User: The target is a putative pre-16S rRNA nuclease from Desulfurobacteriaceae: MKRVMALDVGFKKIGIAVSDPLLLTANPHSIIYRKSNKETFSKLLELIEKLDVGKIIIGIPISSEGKETKMAEKIKKFALKLDSFLKERGKKIEIVFIDESYSSLEAKELCRFLGKTEKEEIDDIAAALMLKEWLKVSTMY

The starting design is a 67-residue minibinder: SEEERRRLFDEFADRLFFAYDKALQRGNPALERQVEDAAKQVRRFRMTGRPSPEELRAIIDRIERRA

Backbone model:
Amino acid sequence: MKRVMALDVGFKKIGIAVSDPLLLTANPHSIIYRKSNKETFSKLLELIEKLDVGKIIIGIPISSEGKETKMAEKIKKFALKLDSFLKERGKKIEIVFIDESYSSLEAKELCRFLGKTEKEEIDDIAAALMLKEWLKVSTMY
Amino acid sequence: SEEERRRLFDEFADRLFFAYDKALQRGNPALERQVEDAAKQVRRFRMTGRPSPEELRAIIDRIERRA
């Protein structure tokens, strides 16, 4: 079975989490520091190939009233460019969006509970919490 | 309870990971598919409490005998 990758897309950083190939767990993986789209997408492609990723979930912030934020629009543009980049290279990867309204706050609270400092980067943990929730509620078959 | 369901999920997941590694190492596609199908049942158990732990143990025991 192919793994699922989750992305927490920010202005400067992308948090990455991946599942196991049995889709039972969600694991923080790494953080990419964004440069050009070409460089960023090339790093993502390397991971997709190395880890045999078949699906990408991307967190988008939605307001409490169900309206998309300006940040959500930027993330959707990022996803469209990523999709085009992967298709040009023969990769058929489904990209799915998930509401991330509370994931960064939840990750911060989890780090405090575990005794981690707020200076540590948590973007990959935030991605893992989103992936964990998606694995709980989604049914592949 | 939720705590008991989590503990059982972790146990079942660890046993399936080990069996899957063995199936891949030996190149046994039928066993690979059995492990994958069992993982779907373990995900369902995490969500709903079904199949029962007893049913899942029987499935995983059978897989381990083949691994």
């Amino acid at each position: 079975m192919k793994r699922v990758m989750a992305l927490d897309v920010g202005f400067k950083k992308i948090g990455i989490a991946v599942s196991d190939p049995l889709l039972l767990t969600a694991n923080p993986h790494s953080i990419i520091y964004r440069k050009s789209n070409k460089e960023t997408f090339s790093k993502l492609l390397e991971l997709i190939e190395k880890l045999d990723v078949g699906k990408i979930i991307i967190g988008i912030p939605i307001s409490s009233e169900g309206k998309e934020t300006k940040m959500a629009e930027k993330i959707k543009k990022f996803a469209l460019k990523l999709d085009s980049f992967l298709k040009e290279r023969g990769k058929k990867i489904e990209i799915v969006f998930i509401d991330e309204s509370y994931s960064s706050l939840e990750a911060k609270e989890l780090c405090r509970f575990l005794g981690k400092t707020e200076k540590e980067e948590i973007d990959d943990i935030a991605a893992a919490l989103m992936l964990k929730e998606w694995l709980k509620v989604s049914t592949m078959y | 309870s939720e705590e008991e369901r989590r503990r059982l999920f972790d146990e079942f997941a660890d046993r399936l990971f080990f069996a899957y590694d063995k199936a891949l190492q030996r190149g046994n596609p039928a066993l690979e598919r059995q492990v994958e199908d069992a993982a779907k049942q373990v995900r369902r158990f995490r969500m709903t409490g079904r199949p029962s732990p007893e049913e899942l143990r029987a499935i995983i025991d059978r897989i381990e005998r083949r691994a």

Where do they meet?

Model: The site centers on the target loop from Asp20 to Thr25, whose Leu22, Leu23 and Leu24 form a hydrophobic patch. The binder's first two helices cover it, also reaching target Met1, Lys136 and Val137. All structures and binding outcomes here are a model's predictions, not measurements.

User: On the binder, what does Phe17→Val/Ala39→Met/Arg43→Ile do?

Model: Phe17, on helix 1, touches target Asp20, Leu22, Leu24 and Thr25. On helix 2, Ala39 meets target Leu22 and Leu24, and Arg43 meets target Leu23 and Leu24. Predicted affinity decreases sharply. The mutant has no reliable placement, and no single swap can be blamed.

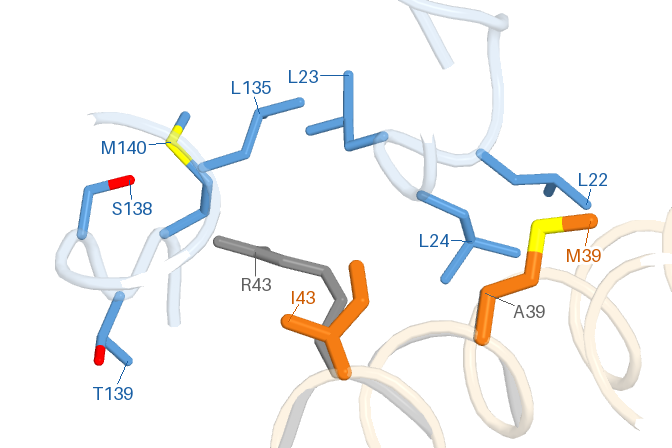
Binder swaps Arg43→Ile/Ala39→Met are overlaid on the parent's pose near target Leu22, Leu23 and Leu24, with old side chains gray, new ones orange and target residues blue. Here and below, any dashes link polar atoms that lie close in one sampled model; some don't hold up in repeat predictions, and the text doesn't count them.

User: What about Val35→Ile?

Model: Val35, on helix 2, rests against target Leu22. Computed binding stays about level, so the parent is retained. Isoleucine touches the same leucine, and its extra carbon apparently adds little.

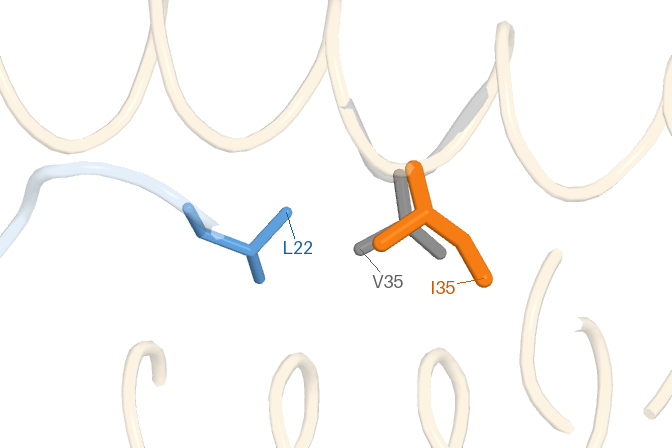
Binder swap Val35→Ile is shown beside target Leu22.

User: And Phe17→Arg/Glu36→Arg/Arg43→Gln?

Model: Phe17 and Arg43 cover the target loop, while Glu36, on helix 2, touches target Met1 and hydrogen-bonds to its backbone. The combination is expected to hurt badly. No dependable pose emerges; putting charge where a ring covers leucines may contribute, but the swaps are not separated.

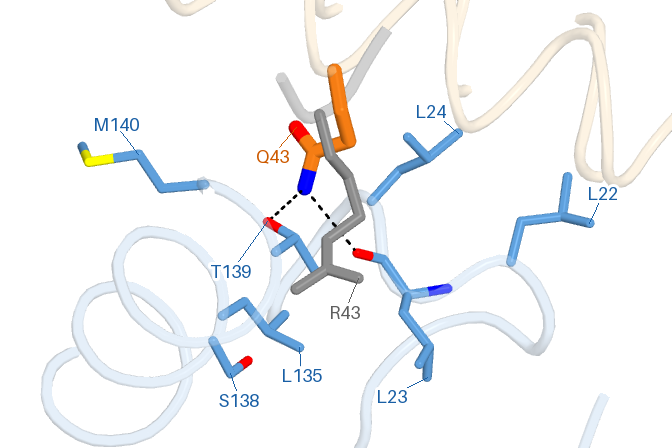
Binder swap Arg43→Gln is shown with target Leu22, Leu23, Leu24 and Thr139.

User: What does Arg43→Ile do alone?

Model: Arg43 lies along target Leu23 and Leu24. Computed binding goes down steeply, leaving the pose uncertain. Isoleucine is hydrophobic like those leucines, but may lack the reach or polar tip this spot needs.

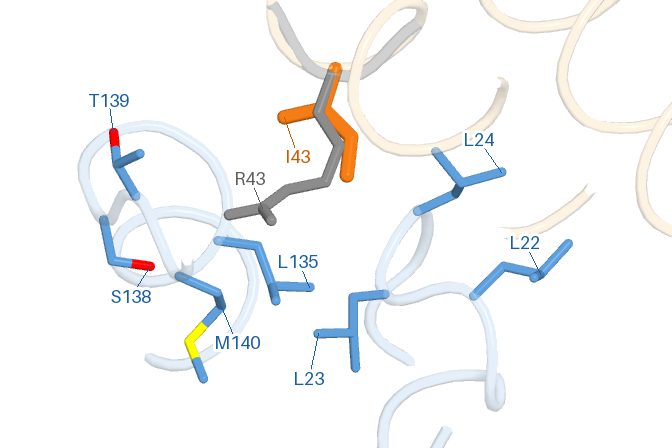
Binder swap Arg43→Ile is overlaid on the parent's pose near target Leu23, Leu24 and Thr139.

User: And Arg43→Tyr?

Model: The same contacts with target Leu23 and Leu24 are at stake. This swap is predicted to diminish binding greatly. New contacts cannot be assigned, though a rigid ring may fit poorly where a flexible chain lies.

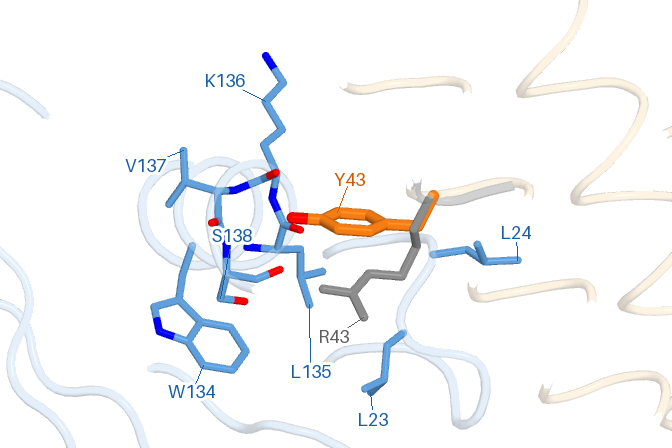
Binder swap Arg43→Tyr is overlaid on the parent's pose near target Leu23, Leu24 and Leu135.

User: How does Leu16→Ile/Phe17→His/Tyr20→Arg fare?

Model: All sit on helix 1. Leu16 grazes target Leu22, Phe17 spans the target loop, and Tyr20 contacts target Leu22 while hydrogen-bonding to target Met1's backbone. Predicted affinity decreases greatly, with no trustworthy pose. Together, the swaps may remove too much nonpolar surface.

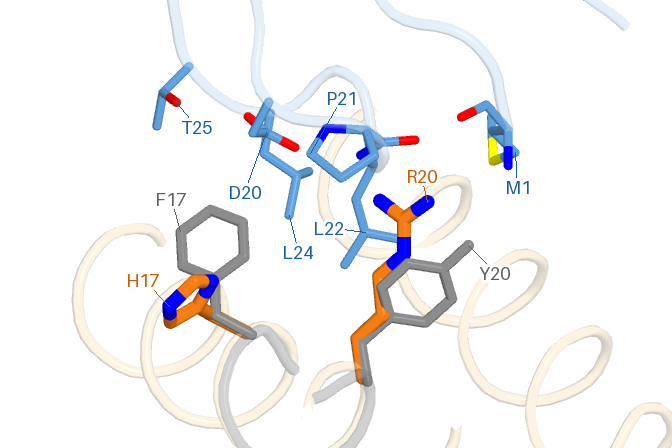
Binder swaps Phe17→His/Tyr20→Arg are overlaid on the parent's pose near target Met1, Leu22 and Leu24.

User: And Tyr20→Arg by itself?

Model: Tyr20 links target Met1 and Leu22. Replacing it is expected to hurt severely, and the mutant cannot be placed reliably. Arginine can donate hydrogen bonds, but probably cannot reproduce the ring's fit against that leucine.

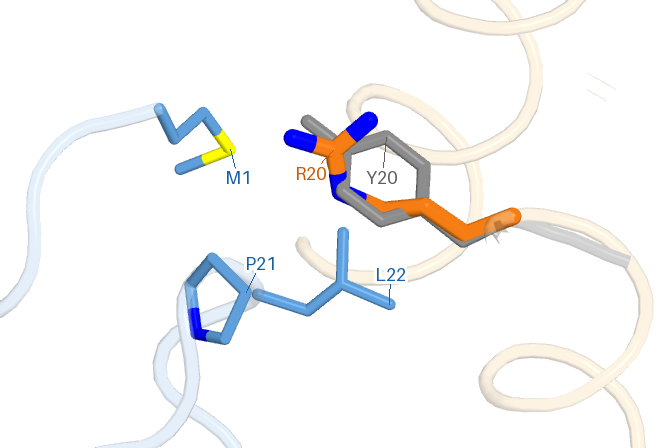
Binder swap Tyr20→Arg is overlaid on the parent's pose near target Met1, Pro21 and Leu22.

User: What happens with Arg43→Val?

Model: This shortens the side chain touching target Leu23 and Leu24. Computed binding goes far down, without a credible pose. Like isoleucine, valine branches near the backbone and has no polar end, which may explain the shared result.

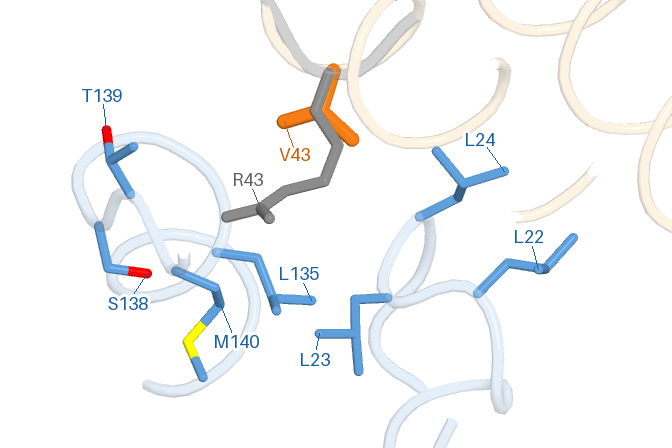
Binder swap Arg43→Val is overlaid on the parent's pose near target Leu23, Leu24 and Thr139.

User: What about Leu8→Asn/Val35→Ile/Met47→Val?

Model: Leu8, on helix 1, has no lasting target contact. Val35 touches target Leu22, and Met47, on helix 2, touches target Lys136 and Val137. The trio is predicted to boost binding and becomes the parent. Asn8 stays off the interface, Ile35 keeps target Leu22, and Val47 now meets target Met140. That hydrophobic pairing could matter, since Val35→Ile alone changes little, but its effect is not isolated.

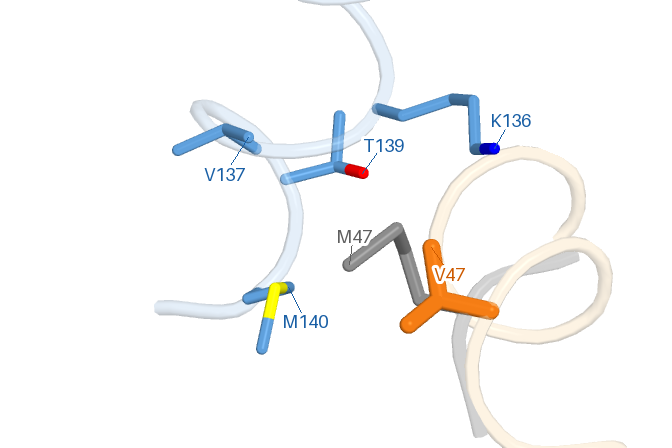
Binder swap Met47→Val is shown with target Lys136, Val137 and Met140.

User: How does Arg43→Val behave in this parent?

Model: Arg43 now hydrogen-bonds to target Leu22's backbone and contacts target Leu23, Leu24 and Thr139. Predicted affinity again decreases sharply. The pose is unresolved, but a valine side chain could not supply that bond.

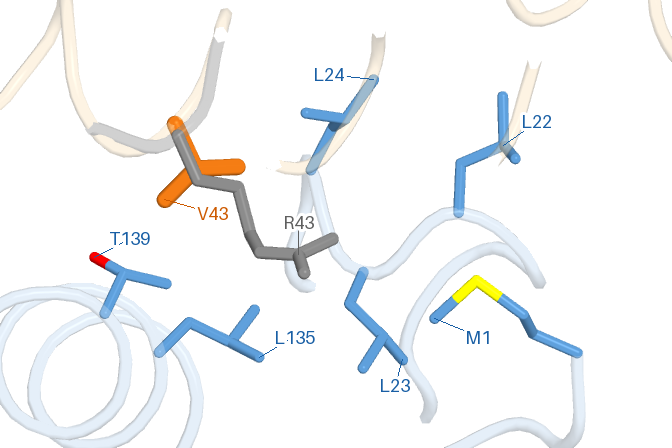
Binder swap Arg43→Val is overlaid on the parent's pose near target Leu22, Leu24 and Thr139.

User: And Phe9→Ile/Tyr20→Val/Arg43→Trp?

Model: Phe9, on helix 1, touches target Leu24. Tyr20 contacts target Pro21 and Leu22 and bonds to target Met1's backbone, while Arg43 bonds to target Leu22's. The set is predicted to diminish binding heavily, and no clear pose remains. Losing both bonding side chains is a plausible cause, though individual effects are unknown.

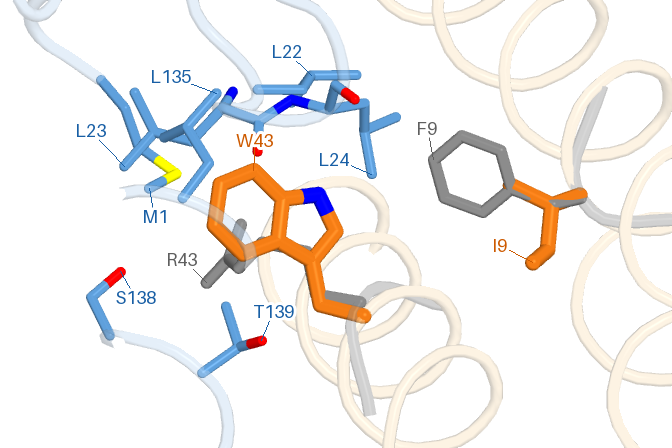
Binder swaps Arg43→Trp/Phe9→Ile are overlaid on the parent's pose near target Leu22, Leu23 and Leu24.

User: What about Arg43→Met?

Model: Arg43 both lies against the target's leucine loop and bonds to its backbone. Methionine is expected to hurt greatly, with no settled placement. It is long and flexible, so reach without a hydrogen-bond donor appears insufficient.

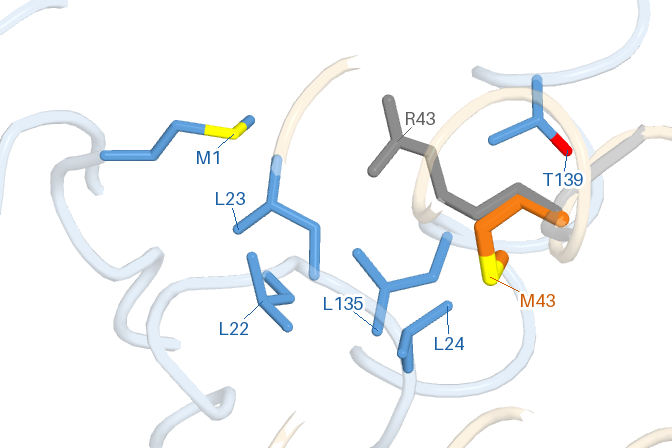
Binder swap Arg43→Met is overlaid on the parent's pose near target Leu22, Leu24 and Thr139.

User: What does Arg57→Phe do?

Model: Arg57, on helix 3, makes no persistent target contact. Predicted affinity increases, and this mutant becomes the parent. Phe57 also stays off the target, but Arg43 gains a hydrogen bond to target Thr139's backbone. The effect may be indirect, perhaps through helix packing; contacts at position 57 do not explain it.

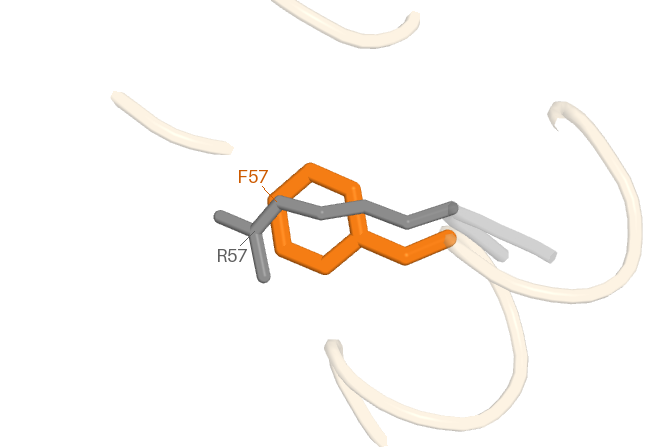
Binder swap Arg57→Phe is shown with no target residue near enough to draw.

User: And Arg43→Gln?

Model: Arg43 bonds to the backbones of target Leu22 and Thr139 and touches target Leu23 and Leu24. Computed binding is essentially unchanged, and the parent stays. Gln43 rests against target Thr139 without either bond, and binder Ala13 loses target Leu24. Those bonds therefore seem dispensable in this parent, where a flexible, neutral polar side chain may suffice.

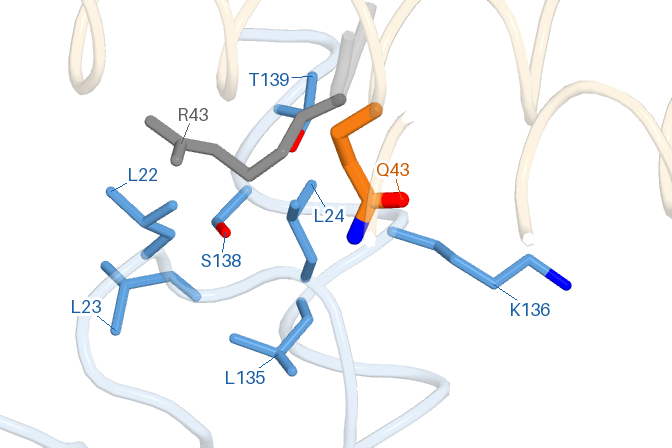
Binder swap Arg43→Gln is shown with target Leu22, Leu24 and Thr139.

User: How about Arg43→Glu?

Model: The arginine again starts out bonded to target Leu22 and Thr139. Computed binding goes down dramatically, with no reliable pose. Glutamate resembles glutamine in shape, so negative charge near the target's backbone carbonyls is a likely problem.

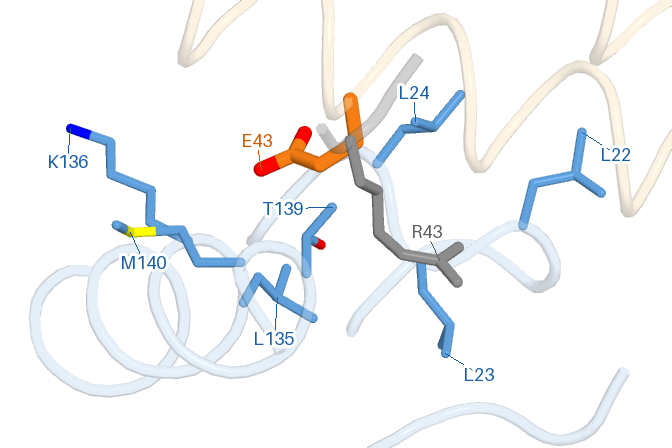
Binder swap Arg43→Glu is shown with target Leu22, Leu24 and Thr139.

User: What happens with Arg46→Phe?

Model: Arg46, on helix 2, hydrogen-bonds to target Leu24's backbone and lies against target Lys136. The swap is expected to hurt. Phe46 finds no stable contact, Ala13 loses target Leu24, and Arg43 loses its bond to target Thr139. Binder Arg6 also approaches the similarly charged target Lys132. Arg46 may help hold the binder in position.

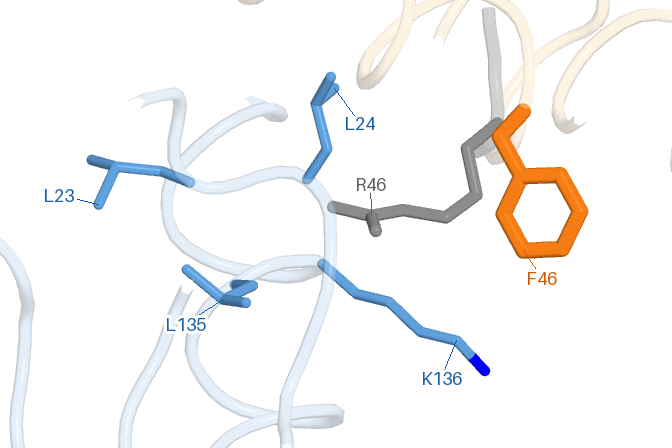
Binder swap Arg46→Phe is shown with target Leu24 and Lys136.

User: And Phe17→Ile?

Model: Phe17 covers target Asp20, Leu22, Leu24 and Thr25. Computed binding goes up, making this the parent. Ile17 keeps only target Asp20, while binder Leu16 gains target Leu24. A smaller hydrophobic side chain may let helix 1 settle better. The earlier valine, arginine and histidine swaps came with other changes, so they never establish that the ring is needed.

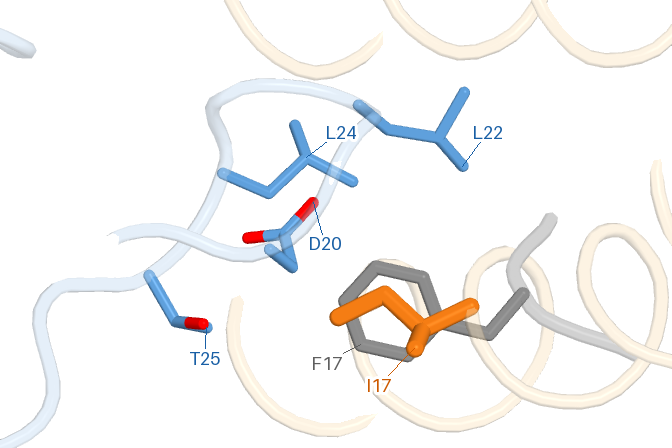
Binder swap Phe17→Ile is shown with target Asp20, Leu22, Leu24 and Thr25.

User: What about Phe9→Tyr?

Model: Phe9 leans on target Leu24. Predicted affinity holds about steady, so phenylalanine stays. Tyr9 keeps the contact and bonds to that leucine's backbone, but Arg46 loses its own bond there, suggesting an even trade.

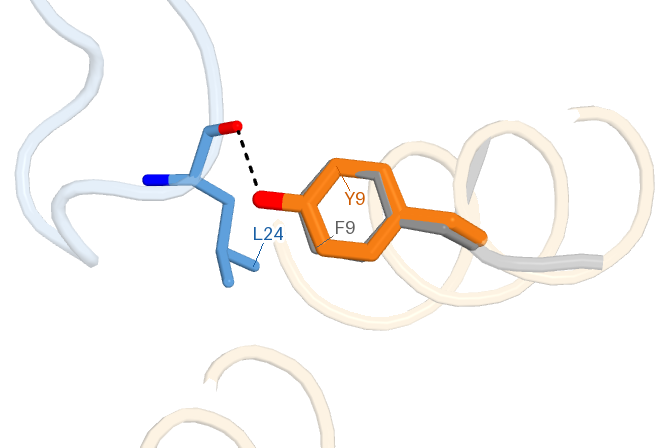
Binder swap Phe9→Tyr is shown beside target Leu24.

User: Which design comes out best overall?

Model: The one carrying Leu8→Asn/Phe17→Ile/Val35→Ile/Met47→Val/Arg57→Phe: SEEERRRNFDEFADRLIFAYDKALQRGNPALERQIEDAAKQVRRFRVTGRPSPEELFAIIDRIERRA

Its predicted binding is far better than the starting design's, and its interface is modelled with confidence.

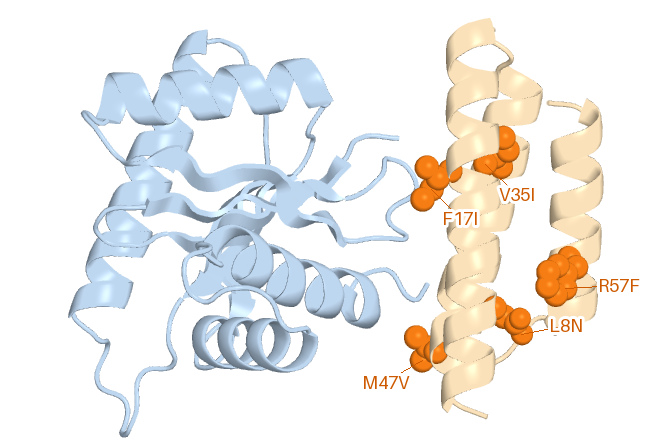
The final complex shows the target in pale blue and the binder in pale orange, with side chains that differ from the start as orange spheres.

User: What does this target want from a binder?

Model: The predictions favor hydrophobic cover for target Leu22 and Leu24, supplied by binder Phe9, Ala13, Leu16, Ile35, Ala39 and Val42. Around that patch, they favor side chains that combine packing with hydrogen bonds to the target backbone: Tyr20 to target Met1, Arg43 to target Leu22 and Thr139, and Arg46 to target Leu24.

Isoleucine is preferred over phenylalanine at binder position 17, and phenylalanine over arginine at 57, away from the interface. Val47 against target Met140 belongs to a favorable combination.

They argue against arginine at binder position 20, phenylalanine at 46, and hydrophobic, aromatic or acidic residues at 43. Glutamine is the only tested replacement that holds level there, and that result comes from an already improved parent.